# A nanobody against a dienelactone hydrolase domain-containing protein

An arginine stood at the centre of this site, on a loop it shared with a methionine, a glutamate and a histidine, with helical residues alongside. The target was a dienelactone hydrolase domain-containing protein from Gammaproteobacteria, and the binder was a nanobody. All structures and binding changes here were computed, and none was measured.

Target sequence: MKTIIITDIFGRTAALERLTAEISEDALILDPYDSEFMNFKNEEAAYAYFSENVGLGSYADKLKQVLLEQQGGVLLIGFSVGASAIWNISGDESITVVKKAICYYGSQIRSNVVCNPRFPIELVFPSMERHFSVDELIHQLSGKQNVSIRQVSYLHGFMNKLSLNYDFQGYGEEIMYLNSTQRRD

Starting nanobody: QVQLQESGGGLVQAGGSLRLSCAASGSTSGINAMDWDRQAPGKQRELVATILNSGSTNYADSVKGRFTISRDNAKNTVYLQMNSLKPEDTAVYYCNAIFLLGLDFYINYWGQGTQVTVSS

Modelled complex:
Amino acid sequence: MKTIIITDIFGRTAALERLTAEISEDALILDPYDSEFMNFKNEEAAYAYFSENVGLGSYADKLKQVLLEQQGGVLLIGFSVGASAIWNISGDESITVVKKAICYYGSQIRSNVVCNPRFPIELVFPSMERHFSVDELIHQLSGKQNVSIRQVSYLHGFMNKLSLNYDFQGYGEEIMYLNSTQRRD
Amino acid sequence: QVQLQESGGGLVQAGGSLRLSCAASGSTSGINAMDWDRQAPGKQRELVATILNSGSTNYADSVKGRFTISRDNAKNTVYLQMNSLKPEDTAVYYCNAIFLLGLDFYINYWGQGTQVTVSS
Repeated sequence: MKTIIITDIFGRTAALERLTAEISEDALILDPYDSEFMNFKNEEAAYAYFSENVGLGSYADKLKQVLLEQQGGVLLIGFSVGASAIWNISGDESITVVKKAICYYGSQIRSNVVCNPRFPIELVFPSMERHFSVDELIHQLSGKQNVSIRQVSYLHGFMNKLSLNYDFQGYGEEIMYLNSTQRRD
Repeated sequence: QVQLQESGGGLVQAGGSLRLSCAASGSTSGINAMDWDRQAPGKQRELVATILNSGSTNYADSVKGRFTISRDNAKNTVYLQMNSLKPEDTAVYYCNAIFLLGLDFYINYWGQGTQVTVSS
């Protein structure tokens, strides 16, 4: 089964390549910037560039095109805007290769709660967000078919060393979790 | 540009109470949330409490039931009422104003911090 990592707004970085190697030797990285190392100096620069040149809709479309070209089963792991892109394509009947997805802190899922995923998705939410109620979002998503939800004690971005919210404990715990998930018989 | 001034820290006996204040000035109309964070010597800064524009609040497990965050919009001031203080609460407490740019991006403005020392 092939693993595809769907990046946040920073795109491809050395930190993300390290994370990817810790999960799987053969994992692919899908980023919004055509595999360029953008080297954004901070989150503000990354967000401005993403918003002006890409956007969530275009990123989700790119993900869909990549999935339509896949043969065999795929595991998706997405972070932030990448997690929201996975969610936004998850109801599409033409996508048949995804066996499951794990979506970390996909805050824009709140704008598409009516989506009904056609494959298993685990949503990992932070302890809180500063612009909407995570508890209310979890309530809205509870009971949906194919959806499982886990809330962690960490903040949005805890898996990215470039984020102000990076947490080395949370990162290590999730790496162990992701490795155990992939190595199950 | 927002300036944050914390006050109300000090030395207090275990079991005692303190009320921290954070006065915000400058361009405050765009604030989406206000946090209190703390940092003990040799430890990572941790989130203590947050209050959203909606009035919704969140607390770290270690302070639930003892601490209360509140806001006075007329004064642009956020408070942290700290009751039943323990020596483990000893830290520098920082006020943090959070601005949301776009859908998912935050900018943080931090105060200088106020020392809280809880003696046993």

Numbering runs sequentially along each chain, without an antibody scheme. The target's arginine, R130, began among residues from all three CDRs, while CDR3 also reached the target's E44, Y47, Q108 and R110. Each variant was compared with the baseline, the best design up to that point.

## 1. D104→Y

The binder's D104, in CDR3, formed a salt bridge with the target's R110, hydrogen-bonded to S107, Q108 and H131, and lay against Q108. The D104→Y variant looked like a worse binder than the baseline in the prediction. It could not be placed reliably on the target, probably because a large, neutral ring cannot replace a compact carboxylate in that polar network.

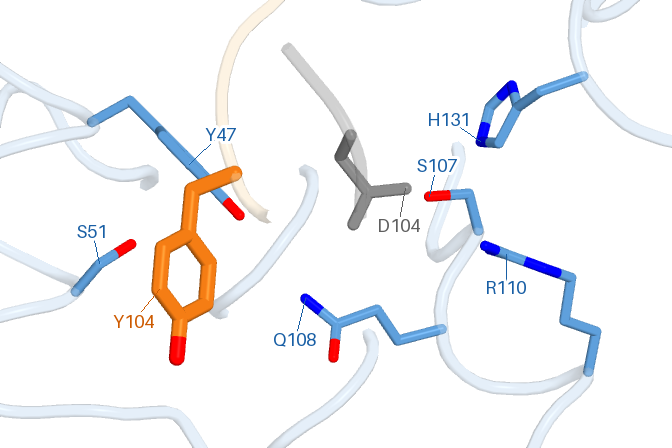
D104→Y, overlaid on the earlier pose, near the target's S107, Q108, R110 and H131, with the old side chain gray, the new one orange and target residues blue. Only one of the repeated predictions is pictured each time, with dashes for its possible hydrogen bonds; the text follows the consensus of the predictions, so the two can differ.

## 2. D104→T

Threonine put a small polar side chain in place of the same aspartate, the partner of the target's R110. According to the prediction, D104→T made the binder worse at holding the target. Its pose was also uncertain. Since both a large and a small neutral residue fell short, the carboxylate itself was probably what mattered.

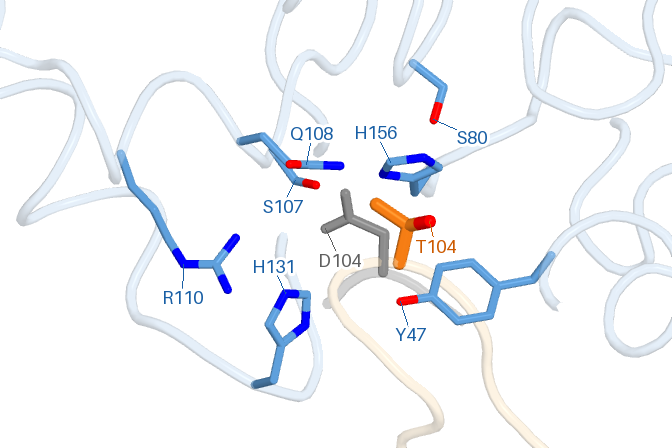
D104→T with the target's S107, Q108, R110 and H131.

## 3. L52→E

In the binder's CDR2, L52 rested against the target's R130. With glutamate there, predicted affinity was lower. No dependable pose emerged. An acid beside an arginine can pair with it, but the leucine may have supplied nonpolar contact that a charged group could not.

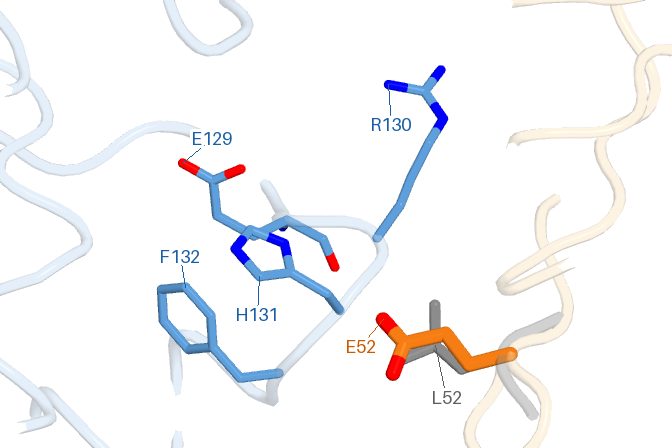
L52→E, overlaid on the earlier pose, beside the target's E129, R130, H131 and F132.

## 4. I107→Y

I107, in the binder's CDR3, lay against the target's E44. The I107→Y variant was modelled as a weaker binder than the baseline. Its position on the target was unresolved, so poor accommodation of the larger ring remained only a guess.

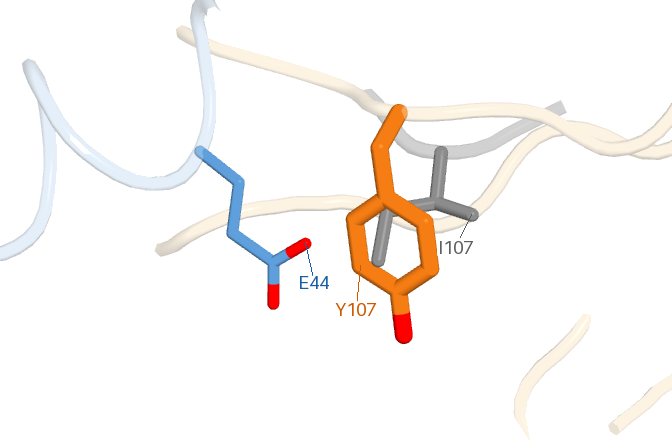
I107→Y beside the target's E44.

## 5. Y106→Q

The binder's Y106, in CDR3, leaned on the target's R130 and H131 and hydrogen-bonded to E129, H131 and the R130 backbone. The prediction had Y106→Q holding the target less well. No convincing pose was found. Glutamine can make hydrogen bonds, but it lacks the broad aromatic face that probably suited the arginine and histidine.

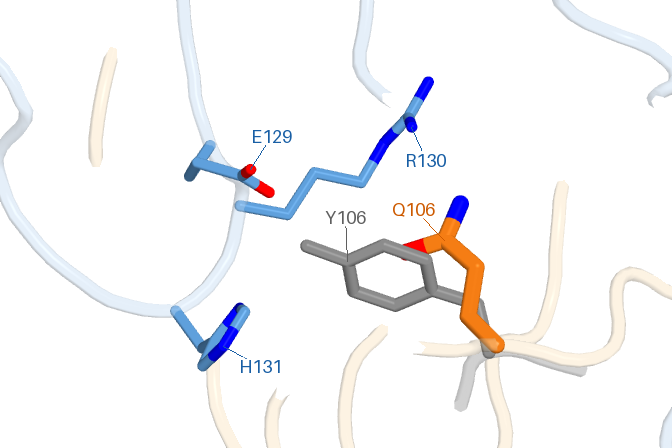
Y106→Q with the target's E129, R130 and H131.

## 6. N58→S

N58, in the binder's CDR2, touched the target's M128. Once N58→S was in the sequence, predicted affinity was far higher, and this variant became the baseline.

Serine still touched M128, and the differences lay elsewhere. The binder's framework residues D37 and L47 engaged the target's R130, through a salt bridge and close packing respectively. Its L52 shifted from R130 to H131, while Y106 gave up its hydrogen bonds to E129 and the R130 backbone. The shorter side chain may have let the target loop settle closer to the framework, though the local contact alone did not explain the gain.

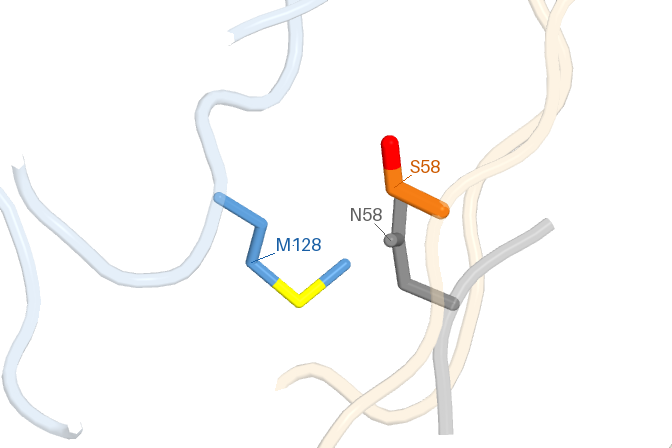
N58→S beside the target's M128.

## 7. Y106→R

In the new baseline, the binder's Y106 still lay against the target's R130 and H131. The Y106→R variant looked like a far worse binder in the model. It had no trustworthy pose. Like glutamine, arginine removed the aromatic ring, and its positive charge may also have been repelled by R130.

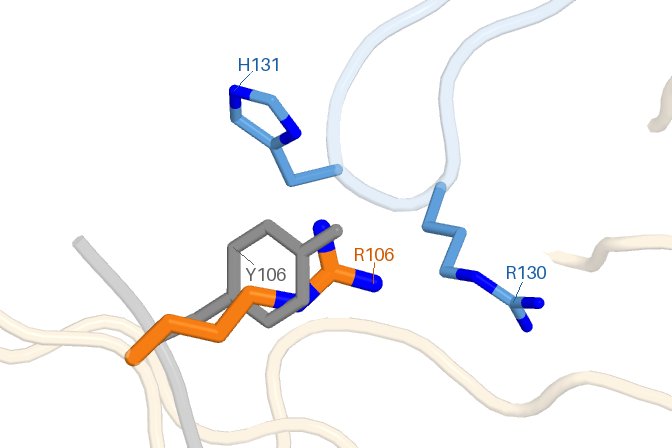
Y106→R, overlaid on the earlier pose, beside the target's R130 and H131.

## 8. N108→D

The binder's N108, in CDR3, only grazed the target's R130. According to the prediction, N108→D weakened the hold on the target. The aspartate made no lasting contact, so the added charge gained no salt bridge. The contacts did not explain why it did worse.

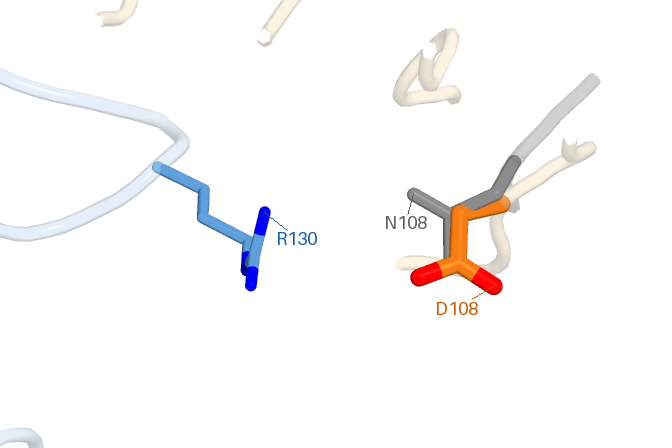
N108→D near the target's R130.

## 9. T50→Q

T50, in the binder's CDR2, now only brushed the target's M128, E129 and R130. With T50→Q in place, computed affinity was about the same, and threonine was kept. The glutamine reached the backbone of E129 and R130 and hydrogen-bonded there. Those bonds may have only repaid the cost of desolvating and ordering a longer side chain.

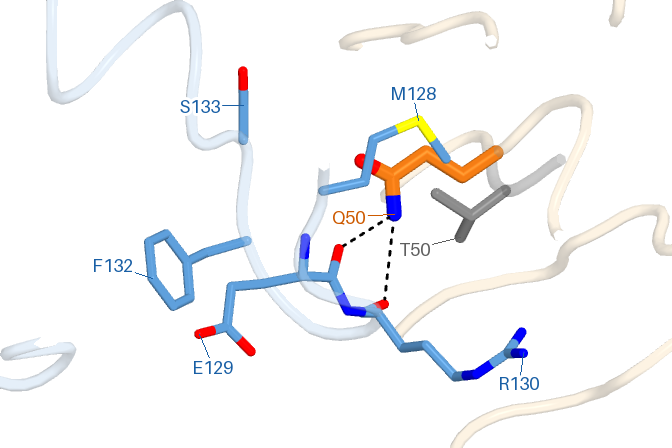
T50→Q along the target's M128, E129, R130, F132 and S133.

## 10. Y106→Q with S58

Glutamine again replaced the binder's Y106, now in the S58 background, where the ring rested on the target's R130 and H131. This variant was predicted to bind far worse than the baseline. Again the pose was unreliable. Because the tyrosine had already lost hydrogen bonds in this background, the result pointed to the ring as its main contribution.

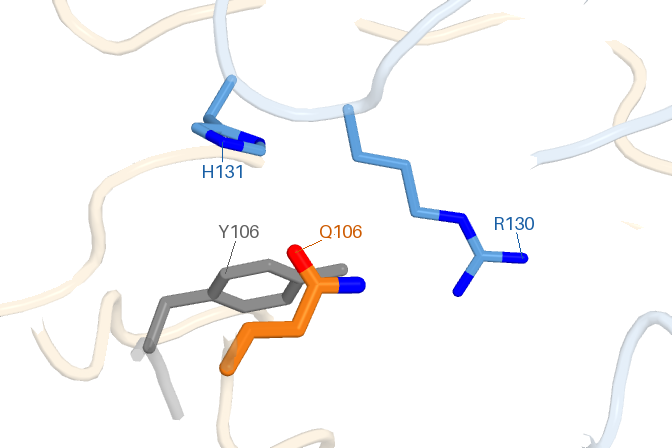
Y106→Q with the target's R130 and H131.

## 11. L103→I

The binder's L103, in CDR3, sat against the target's Q108 and hydrogen-bonded to R110 through its own backbone. In the prediction, L103→I made the binder no better or worse at holding the target, so leucine stayed. Isoleucine kept both interactions, as might be expected when one uses the main chain and the side chains are similar in size.

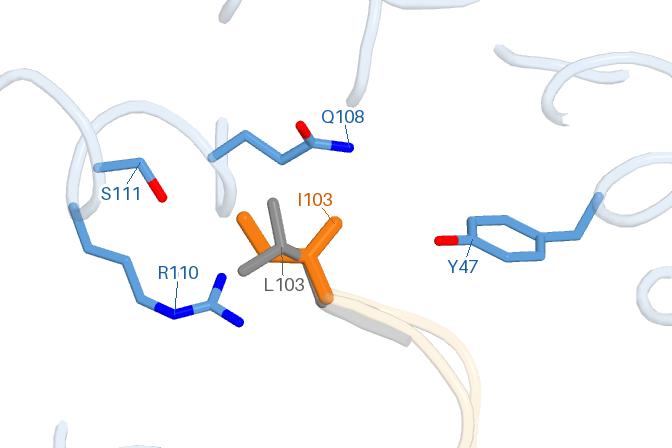
L103→I with the target's Y47, Q108, R110 and S111.

## 12. D35→G

D35, in the binder's CDR1, formed a salt bridge with the target's R130. Once D35→G was in the sequence, predicted affinity was higher, and the substitution was carried forward.

Glycine made no persistent contact itself. However, the binder's N96 gained a hydrogen bond to R130 and its I98 reached H131, while L52 lost contact with the target's S133. Since the binder's D37 also paired with R130, the acid at position 35 may have been dispensable, and removing it perhaps gave the arginine room to settle.

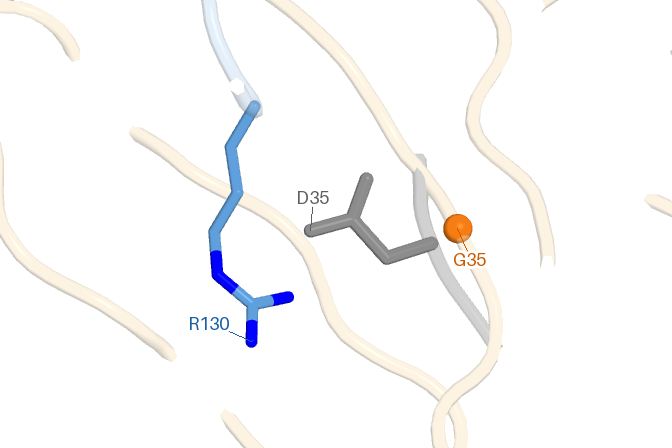
D35→G near the target's R130.

## 13. N108→Y

The binder's N108 still made only glancing contact with the target's R130. The N108→Y variant came out of the prediction as a worse binder than the baseline. Tyrosine lay against R130 and hydrogen-bonded to it, but the binder's N96 lost its bond to R130 and I98 lost touch with H131. The new contacts apparently came at the expense of better ones.

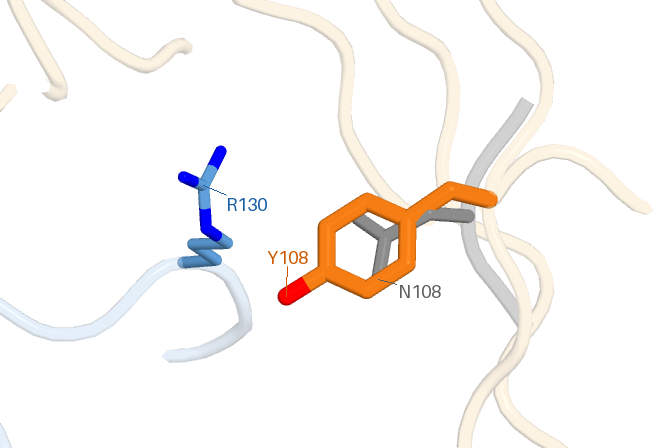
N108→Y beside the target's R130.

## 14. L100→S

L100, in the binder's CDR3, covered part of the target's H131. According to the prediction, L100→S loosened the binder's hold. Serine kept no stable contact, and the binder's I98 also lost H131. The leucine's nonpolar bulk probably supported the packing around the histidine ring.

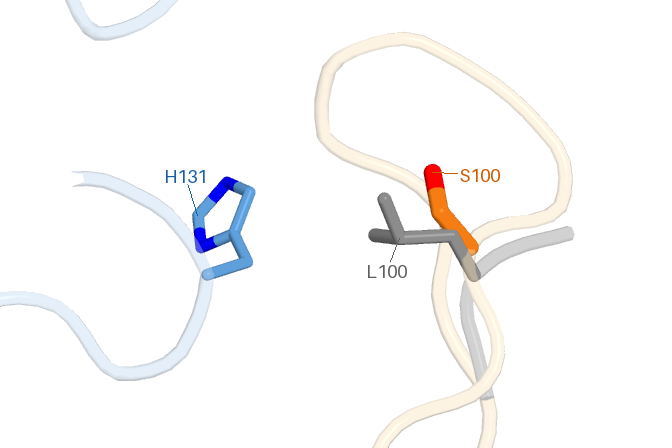
L100→S near the target's H131.

## 15. I98→L

The binder's I98, in CDR3, touched both R130 and H131 of the target. With I98→L, predicted affinity was essentially unchanged, and isoleucine was retained. Leucine kept both contacts, although hydrogen bonds from the binder's N96 to R130 and from its L103 backbone to H131 disappeared. Either aliphatic shape seemed adequate.

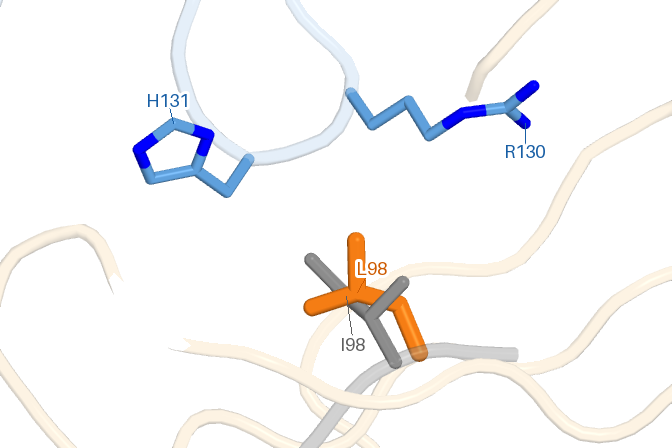
I98→L with the target's R130 and H131.

## The final design

The best design overall carried N58→S and D35→G. It was predicted to bind far better than the starting nanobody, with a confidently modelled interface.

Final sequence: QVQLQESGGGLVQAGGSLRLSCAASGSTSGINAMGWDRQAPGKQRELVATILNSGSTSYADSVKGRFTISRDNAKNTVYLQMNSLKPEDTAVYYCNAIFLLGLDFYINYWGQGTQVTVSS

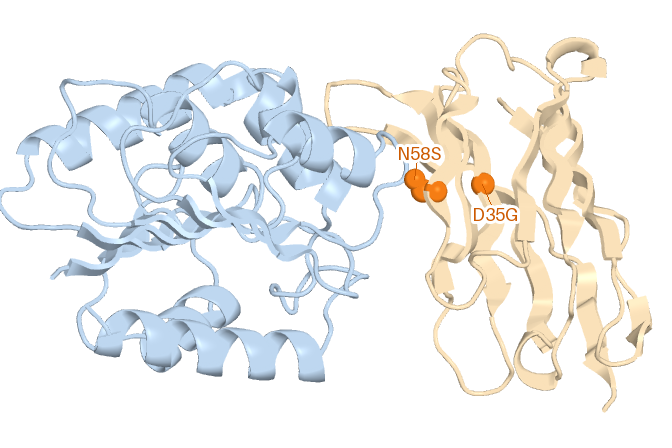
The final complex, with the target pale blue, the binder pale orange and the side chains that differ from the start as orange spheres.

## What this target wants from a binder

The predictions favored enclosing the target's R130 and H131. Around R130, the binder supplied an acid at D37, a hydrogen bond from N96, and packing from L47, I98, Y106 and W110. Around H131, it used the nonpolar L52, I98 and L100, together with Y106. The aromatic ring at 106 and the bulk at 100 both appeared important.

The other predicted anchor was the binder's D104, whose carboxylate suited the target's S107, Q108, R110 and H131. Beside it, F105 lay against the target's E44 and Y47, although it was never varied. Small residues were favored at binder positions 35 and 58, either leucine or isoleucine served at 98 and 103, and threonine or glutamine at 50.

The predictions argued against neutralizing the binder's D104, replacing Y106 with a flexible polar or basic residue, shrinking L100 to serine, or putting tyrosine at 107 or 108. They also disfavored adding acids at 52 or 108 simply because R130 was near. The arginine seemed to want a well-fitting pocket more than extra negative charge.